# Mutations in a minibinder against a gammaproteobacterial phage protein

The target, a phage protein from Gammaproteobacteria: MTQVNLDEVRRQLTELNYKADKIRIVTVSPMDEALLETCTTTENECFYNSYMNVIYGKGERYVLGYRCEDPIIDHAIIRKGDQYFDPTLQAEGDFEPYQYAILTEFTVFDMMKHAKSNKDFPPDVDYLLSKASKFKNVIDAEKIRK

The starting 75-residue minibinder: QKFRMLEYIEENSDNEELLRQLYELEAKYGKKMAKEVSKLPPDDSKKFLEESLAIYDVYEKKLNKDLEKLYKKFQ

The two are predicted to dock like this:
């Protein structure tokens, strides 16, 4: 498991106007290769891939947040049960487990509600920031209005 | 936008057992919905979205009904 400087990650999250103390860090694990082969894994399309993989039943939640790297990288992954998977990154090869800072998780119903009212793009980090008052549990909405 | 019983319960209750069962129901219907959506051909993205939303509407109604029953049970 790759070690990261979590204090630096939380500093970067604070700099981006998140409530860093409320953000949960999880480990992203490799998924079974047979299941991976059935996933949508278009290169550089983690938001689309994660959205479609949940809709096609390869996961239960669409997860938005940051890969805990230096600098942190906005990224979408999936959740199944209590595990988190990244088919997009794993399909690129040489996958190693990594730490991920969760902003929010969308159920299938949340995803379809978004699709019904917004067109064909899945929600991304910019969408969360544009709805800061709805996501006050992880976004410091007062700082964003400045 | 249609009323959603899930959001109503989340905003109006902090009962941990009620919320646990609420999320179990959501997961149950979400899994059934995903299974039906996975049978749709993905080749035509506009048709896929329209049919997926039709399936969503069916399961949203079912979920709302069961959540109303669940909420009454905890009153």
């Amino acid at each position: 498991m790759t070690q990261v400087n979590l204090d630096e990650v939380r500093r970067q999250l604070t700099e981006l106007n998140y409530k860093a103390d409320k953000i949960r860090i999880v480990t992203v694990s490799p998924m079974d290769e047979a299941l991976l082969e059935t996933c949508t894994t278009t290169e550089n399309e983690c938001f689309y891939n994660s959205y479609m993989n949940v809709i096609y039943g390869k996961g239960e939640r669409y997860v938005l947040g940051y890969r805990c790297e230096d600098p942190i990288i906005d990224h979408a992954i999936i959740r199944k049960g209590d595990q988190y998977f990244d088919p997009t990154l794993q399909a690129e090869g040489d996958f190693e487990p990594y730490q991920y800072a969760i902003l929010t998780e969308f159920t299938v119903f949340d995803m379809m509600k978004h699709a019904k009212s917004n067109k064909d793009f899945p929600p991304d980090v910019d969408y969360l920031l544009s709805k800061a008052s709805k996501f006050k549990n992880v976004i410091d909405a007062e700082k964003i209005r400045k | 936008q249609k009323f959603r019983m899930l959001e109503y319960i989340e905003e109006n209750s902090d009962n941990e057992e009620l919320l646990r069962q609420l999320y179990e129901l959501e997961a149950k219907y979400g899994k059934k919905m995903a299974k039906e959506v996975s049978k749709l051909p993905p080749d035509d993205s506009k048709k896929f979205l329209e049919e997926s939303l039709a399936i969503y509407d069916v399961y949203e109604k079912k979920l709302n009904k069961d959540l109303e029953k669940l909420y009454k049970k905890f009153q």

The site centred on a helical stretch of the target, where hydrophobic Val108, Phe109 and Met112 lay among polar Thr107, Asp110, Lys113 and Lys116. A second helical patch supplied Ile55 and Tyr56. The binder met this surface mainly with helices 2 and 3. All structures and effects on binding described here were computed predictions, not measurements. Each mutant was compared with the baseline, the best design up to that point.

Mutant 1. Leu40 to Ala, in the binder loop after helix 2, was expected to enhance affinity greatly. Leucine had only grazed target Tyr56, and alanine made no lasting contact. Elsewhere, binder Ala34 settled against target Ile55 and Val108, while binder Phe48 exchanged target Tyr56 for Phe121, so the benefit may have come from a change in how the binder sat. This mutant became the baseline.

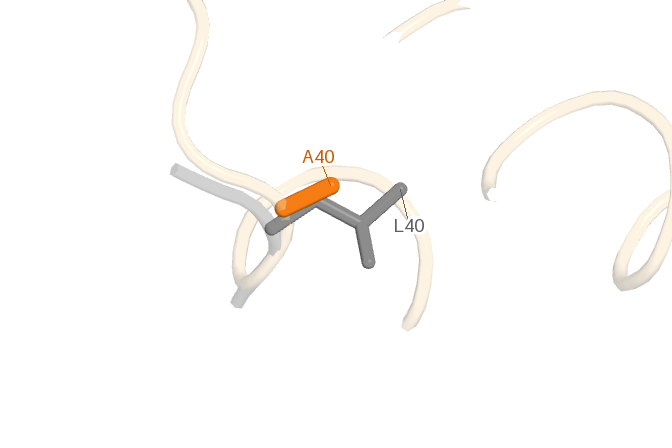
Leu40 to Ala, with the old side chain gray and the new one orange; target residues, blue in close-ups, were too distant to draw. Here and below, any dashes link polar atoms that lie close in one sampled model; the description keeps to bonds found in a majority of the models.

Mutant 2. Glu24 to Lys, in helix 2, was predicted to be very damaging. Neither side chain made a stable contact with the target. Binder Glu26 lost its packing against target Thr107 and Phe109, and binder Leu53 replaced Met33 against target Met112. The charge reversal may therefore have acted indirectly, by shifting helix 2.

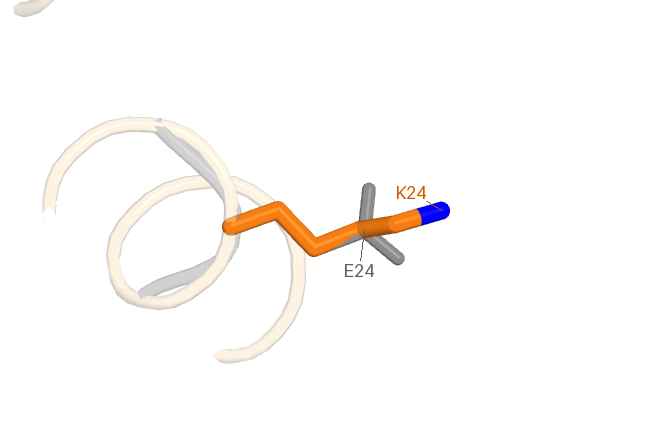
Glu24 to Lys, with no target residue near enough to show.

Mutant 3. Val37 to Leu, in helix 2, was expected to reduce affinity. Both residues rested on target Ile55, but binder Ala34 lost its hold on target Ile55 and Val108. In this background, the longer side chain may have propped its small neighbour away from the surface.

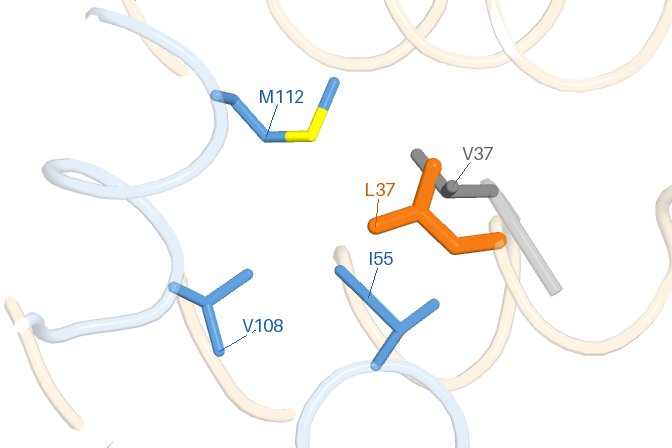
Val37 to Leu beside target Ile55, Val108 and Met112.

Mutant 4. For Asp57 to Glu, in helix 3, a large reduction in affinity was predicted. The salt bridge to target Lys116 survived, and binder Arg4 and Phe48 gained contacts with target Asp110 and Tyr56, respectively. However, binder Ala34 and Val37 both left target Ile55, and Ala34 also left Val108. Accommodating one extra methylene in the bridge may have cost hydrophobic packing elsewhere.

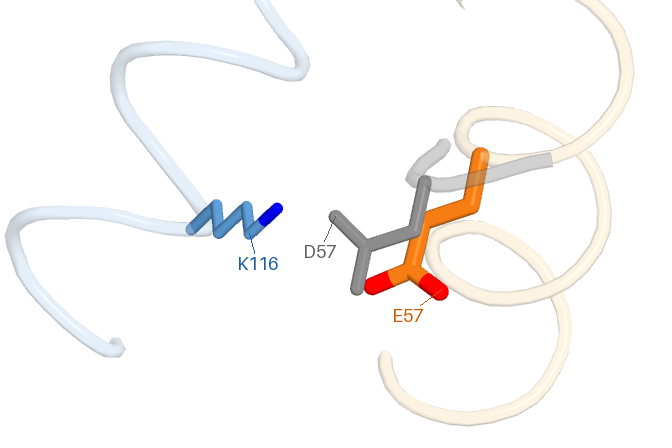
Asp57 to Glu with target Lys116.

Mutant 5. Ala34 to Val and Val37 to Leu in helix 2, together with Ala40 to Leu in the following loop, were predicted to be advantageous. Val34 kept target Val108 but gave up Ile55, which binder Leu37 still covered. The restored Leu40 made a backbone hydrogen bond to target Tyr56. Leucine had been the poorer choice at both 37 and 40 before, which suggested that these positions depended on their neighbours. All three mutations were carried into the new baseline.

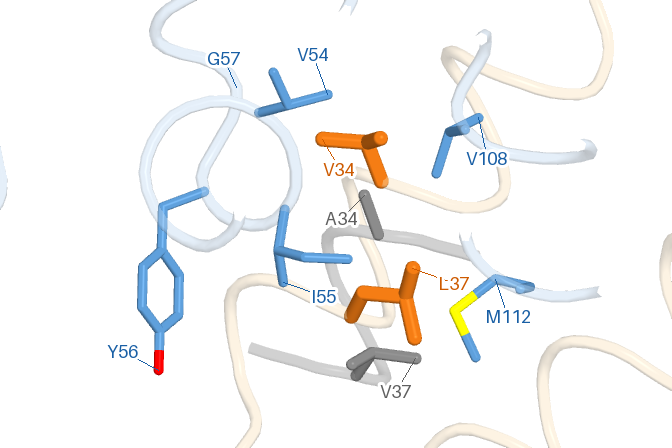
Ala34 to Val and Val37 to Leu, with target residues including Ile55, Tyr56, Val108 and Met112.

Mutant 6. Glu10 to Trp, Ser38 to Met and Glu60 to Phe, one in each helix, were expected to reduce affinity sharply. Position 10 remained off the interface, 38 still lay against target Tyr56, and 60 still only brushed target Phe109. Three polar residues had become hydrophobic without gaining a partner, but the contacts did not explain so large a loss.

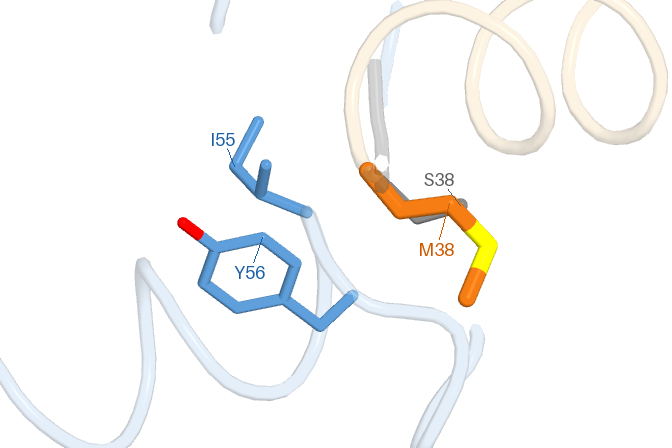
Ser38 to Met next to target Ile55 and Tyr56.

Mutant 7. Glu26 to Trp, in helix 2, was predicted to be highly damaging. Glutamate had hydrogen-bonded to target Thr107 and leaned on Thr107 and Phe109, despite the nearby negative charge of Asp110. Tryptophan preserved the packing and removed the repulsion but lost the hydrogen bond, suggesting that this bond was worth more than added bulk.

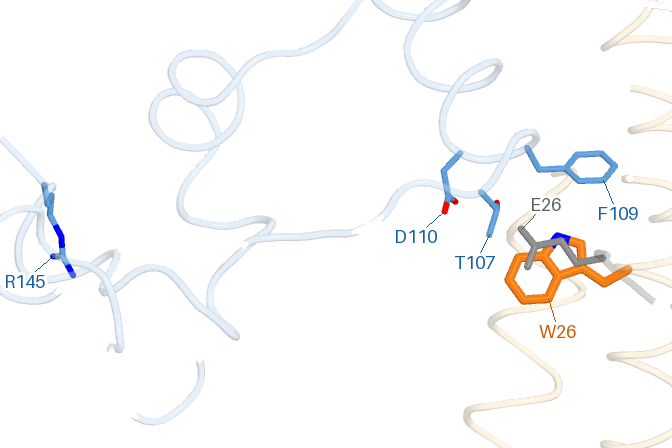
Glu26 to Trp among target Thr107, Phe109, Asp110 and Arg145.

Mutant 8. Combining Gln1 to Glu at the amino terminus with Leu53 to Lys and Tyr56 to Val in helix 3 greatly reduced the expected affinity. Leu53 had lain against target Ala115 and Lys116, whereas lysine scarcely reached Lys116. Binder Tyr56 had spanned target Phe109, Met112, Lys113 and Lys116; valine kept only Met112 and Lys116. Binder Met33, Phe48 and Leu49 also lost contacts, and new ones from Glu60 to target Phe109 and Lys116 evidently did not compensate.

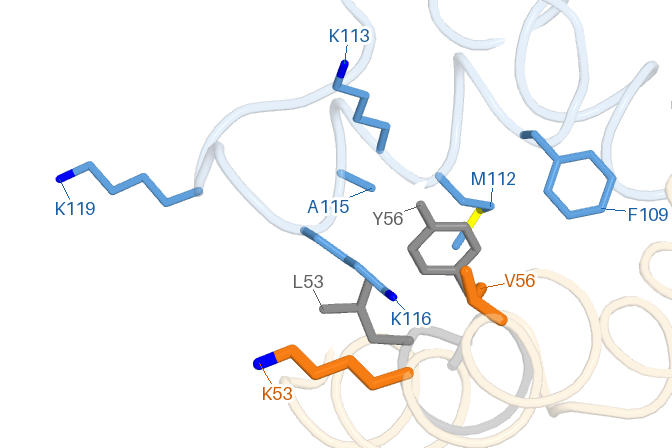
Tyr56 to Val and Leu53 to Lys, with target residues including Phe109, Met112, Ala115 and Lys116.

Mutant 9. Glu26 to Lys was expected to reduce affinity. Lysine stayed against target Thr107 and Phe109 and turned the repulsion from Asp110 into a salt bridge. Like tryptophan, though, it lacked the hydrogen bond to Thr107. The favorable charge pair may explain why the penalty was milder than with tryptophan.

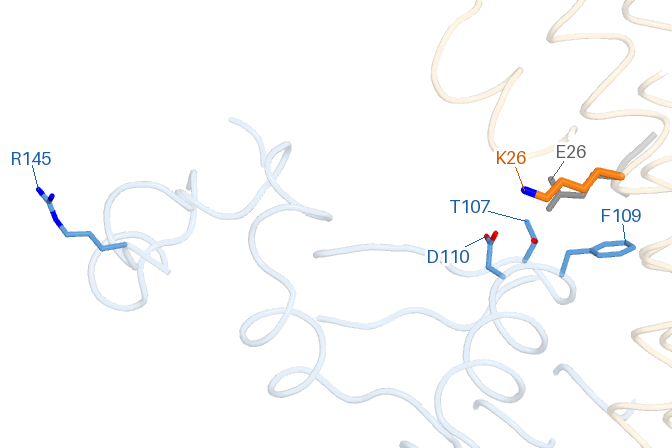
Glu26 to Lys among target Thr107, Phe109, Asp110 and Arg145.

Mutant 10. Gln1 to Asn and Lys2 to Tyr at the amino terminus, with Met33 to Val in helix 2, were predicted to do severe damage. The terminal residues lost only glancing contacts with target Lys116. Valine retained target Val108 and Phe109 but fell short of Met112, and binder Tyr56 came away from target Lys113 and Lys116. Losing methionine's reach was a plausible cause, though that mutation was not tested alone.

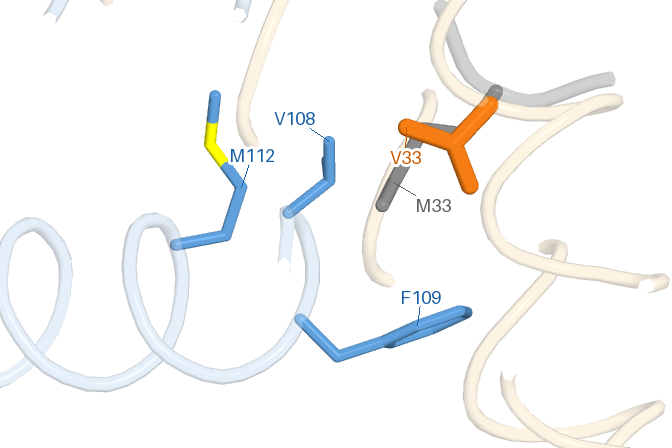
Met33 to Val facing target Val108, Phe109 and Met112.

Mutant 11. On its own, Leu53 to Lys was expected to reduce affinity markedly. Lysine still lay along target Lys116 but lost Ala115, and binder Leu49 parted from target Lys119, although binder Leu37 gained target Met112. A positive charge probably suited this lysine-flanked patch less well than a hydrophobic group. This mutation could have accounted for much of the loss in mutant 8.

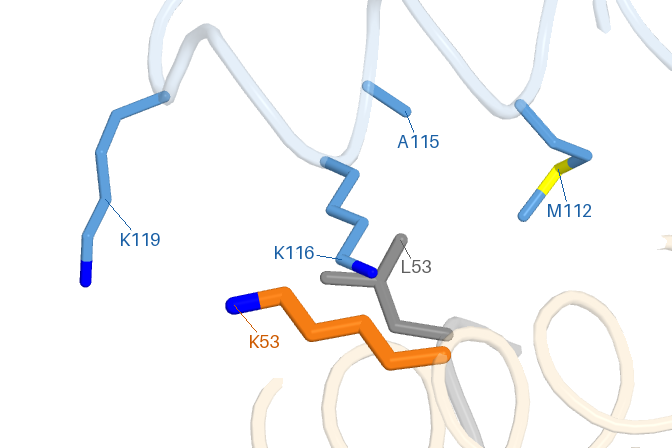
Leu53 to Lys with target Met112, Ala115, Lys116 and Lys119.

Mutant 12. Tyr29 to Leu in helix 2, with Leu49 to Gly and Ser52 to Glu in helix 3, was predicted to be damaging. Leu29 kept target Phe109 and position 52 remained marginal, but glycine gave up the packing against target Lys119 and Phe121. Binder Lys46 gained target Glu45 and Tyr48, and binder Phe48 gained target Tyr51, while binder Ser38 and Leu53 lost target Tyr56 and Ala115, respectively. Glycine may also have loosened the helix, but the three effects could not be separated.

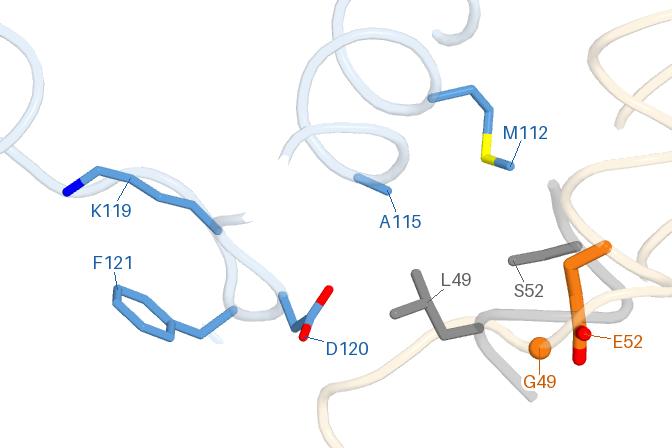
Leu49 to Gly and Ser52 to Glu, with target residues including Met112, Lys119 and Phe121.

Mutant 13. With Tyr23 to His and Glu26 to Asp in helix 2, plus Leu63 to His in helix 3, predicted affinity fell steeply. His23 lost a faint contact with target Ile144, while His63 stayed on target Phe109. The shorter Asp26 still touched target Thr107 but lost both the hydrogen bond and Phe109, and binder Glu7 lost its salt bridge to target Lys113. This fitted the earlier results at position 26 without isolating its role.

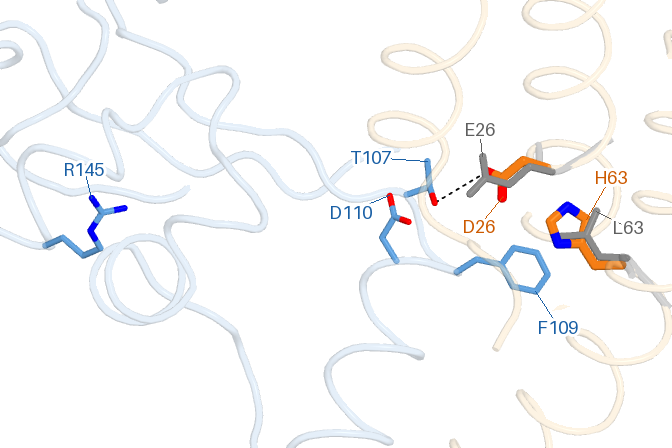
Glu26 to Asp and Leu63 to His near target Thr107, Phe109, Asp110 and Arg145.

Mutant 14. Glu60 to Gln, in helix 3, was predicted to be tolerated. The neutral amide packed against target Phe109, which glutamate had only skimmed. The closer contact brought no clear benefit, and mutant 5 remained the baseline.

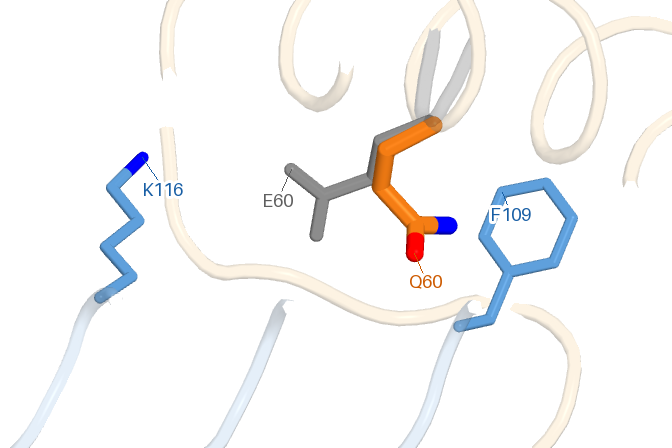
Glu60 to Gln with target Phe109 and Lys116.

Mutant 15. Leu49 to Arg was expected to leave affinity about the same. Leucine's packing against target Lys119 and Phe121 gave way to hydrogen bonds with the backbone of target Ala115 and Asn118. Carbonyls near a helix end are natural partners for arginine, and the exchange appeared roughly even. The mutation was not kept.

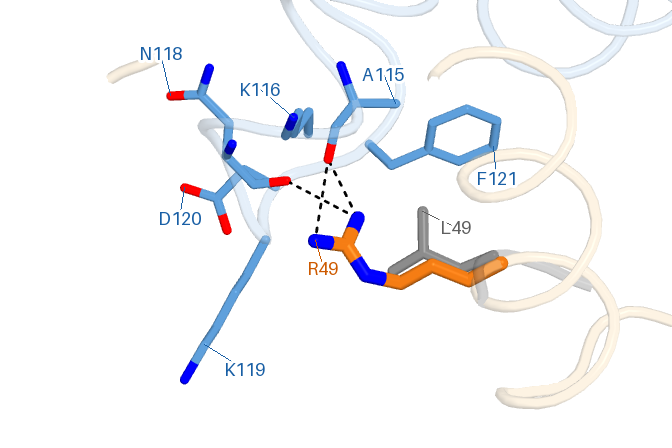
Leu49 to Arg, with target residues including Ala115, Asn118, Lys119 and Phe121.

Mutant 16. Arg4 to Asp in the amino-terminal loop, Tyr29 to Trp and Glu60 to Gln were together predicted to be neutral. Asp4 formed a salt bridge with target Lys113, where arginine had placed a like charge. Trp29 rested on target Phe109 as tyrosine had, and Gln60 only grazed it. Better charge pairing gave no net advantage in this combination, and the baseline stood.

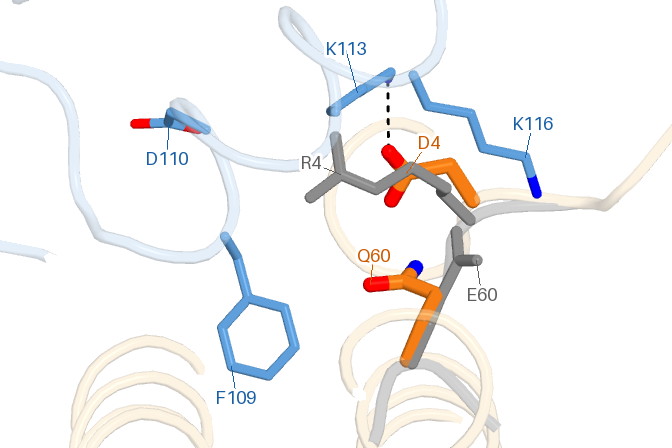
Arg4 to Asp and Glu60 to Gln with target Phe109, Asp110, Lys113 and Lys116.

Mutant 17. Lys2 to Met, Arg4 to Asp and Leu49 to Phe made little difference to the expected affinity. Met2 lost a slight contact with target Lys116, which now paired with binder Glu60, and Asp4 again bridged to target Lys113. Phe49 kept leucine's partners and added target Ala115. The contacts did not explain why these additions failed to help, and none of the mutations was retained.

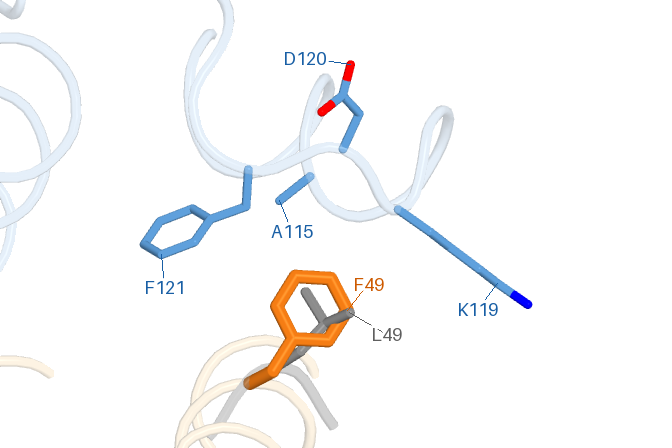
Leu49 to Phe beside target Ala115, Lys119, Asp120 and Phe121.

Mutant 18. Tyr29 to Trp, Leu49 to Phe and Glu60 to Gln were predicted to be tolerated, without improving on the baseline. Trp29 and Gln60 both lay against target Phe109, while Phe49 kept target Lys119 and traded Phe121 for Ala115. There seemed to be room for larger aromatic side chains here, but little reward for them.

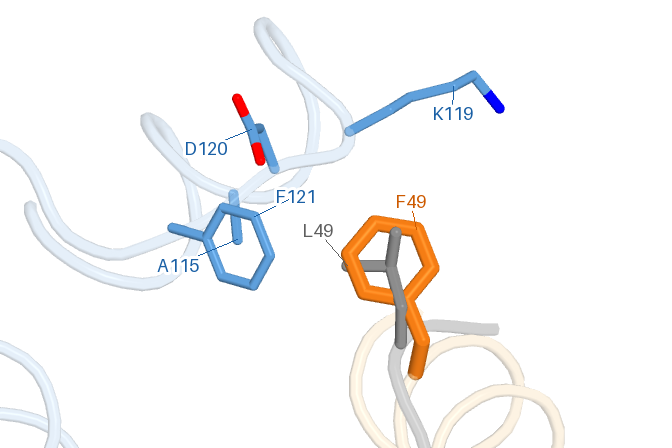
Leu49 to Phe in this combination, with target Ala115, Lys119, Asp120 and Phe121.

The best design overall was mutant 5: QKFRMLEYIEENSDNEELLRQLYELEAKYGKKMVKELSKLPPDDSKKFLEESLAIYDVYEKKLNKDLEKLYKKFQ

Because position 40 had returned to leucine, it differed from the start only by Ala34 to Val and Val37 to Leu. Its interface was modelled with confidence, and its expected affinity was far higher than that of the starting design.

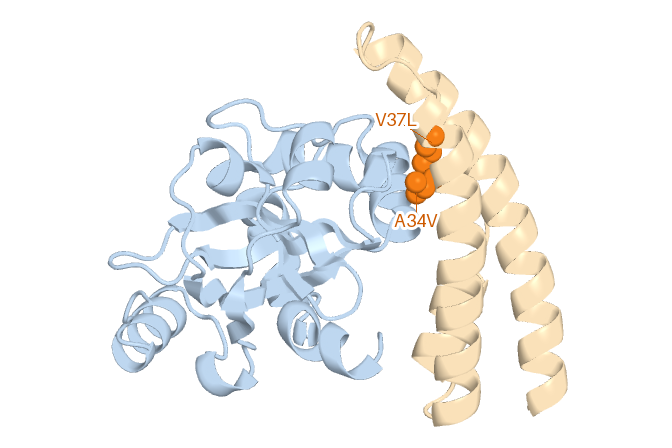
The final complex, with the target pale blue, the binder pale orange, and the side chains of binder Val34 and Leu37 as orange spheres.

The predictions favored a continuous hydrophobic face on the binder. On helix 2, this meant a long Met33 reaching target Val108, Phe109 and Met112, with Val34 and Leu37 together covering target Val108 and Ile55. On helix 3, it meant Leu53 against target Ala115 and Lys116, the broad ring of Tyr56 across the target helix, and Phe48 against target Met52 and Phe121. Binder Tyr29, Tyr59 and Leu63 completed the packing around target Phe109. Two acidic binder residues were preferred at particular lengths: glutamate at 26, hydrogen-bonding to target Thr107, and aspartate at 57, pairing with target Lys116.

Binder positions 4, 29, 49 and 60 allowed some variation, with no predicted gain. The predictions argued against lysine at 24 or 53, replacing Glu26, lengthening Asp57, and enlarging Val37 while 34 and 40 were both alanine. Shrinking Met33, Leu49 or Tyr56 of the binder was also disfavored, though only tested alongside other mutations. Overall, they favored preserving the fit of the hydrophobic face and its existing polar contacts over adding new salt bridges.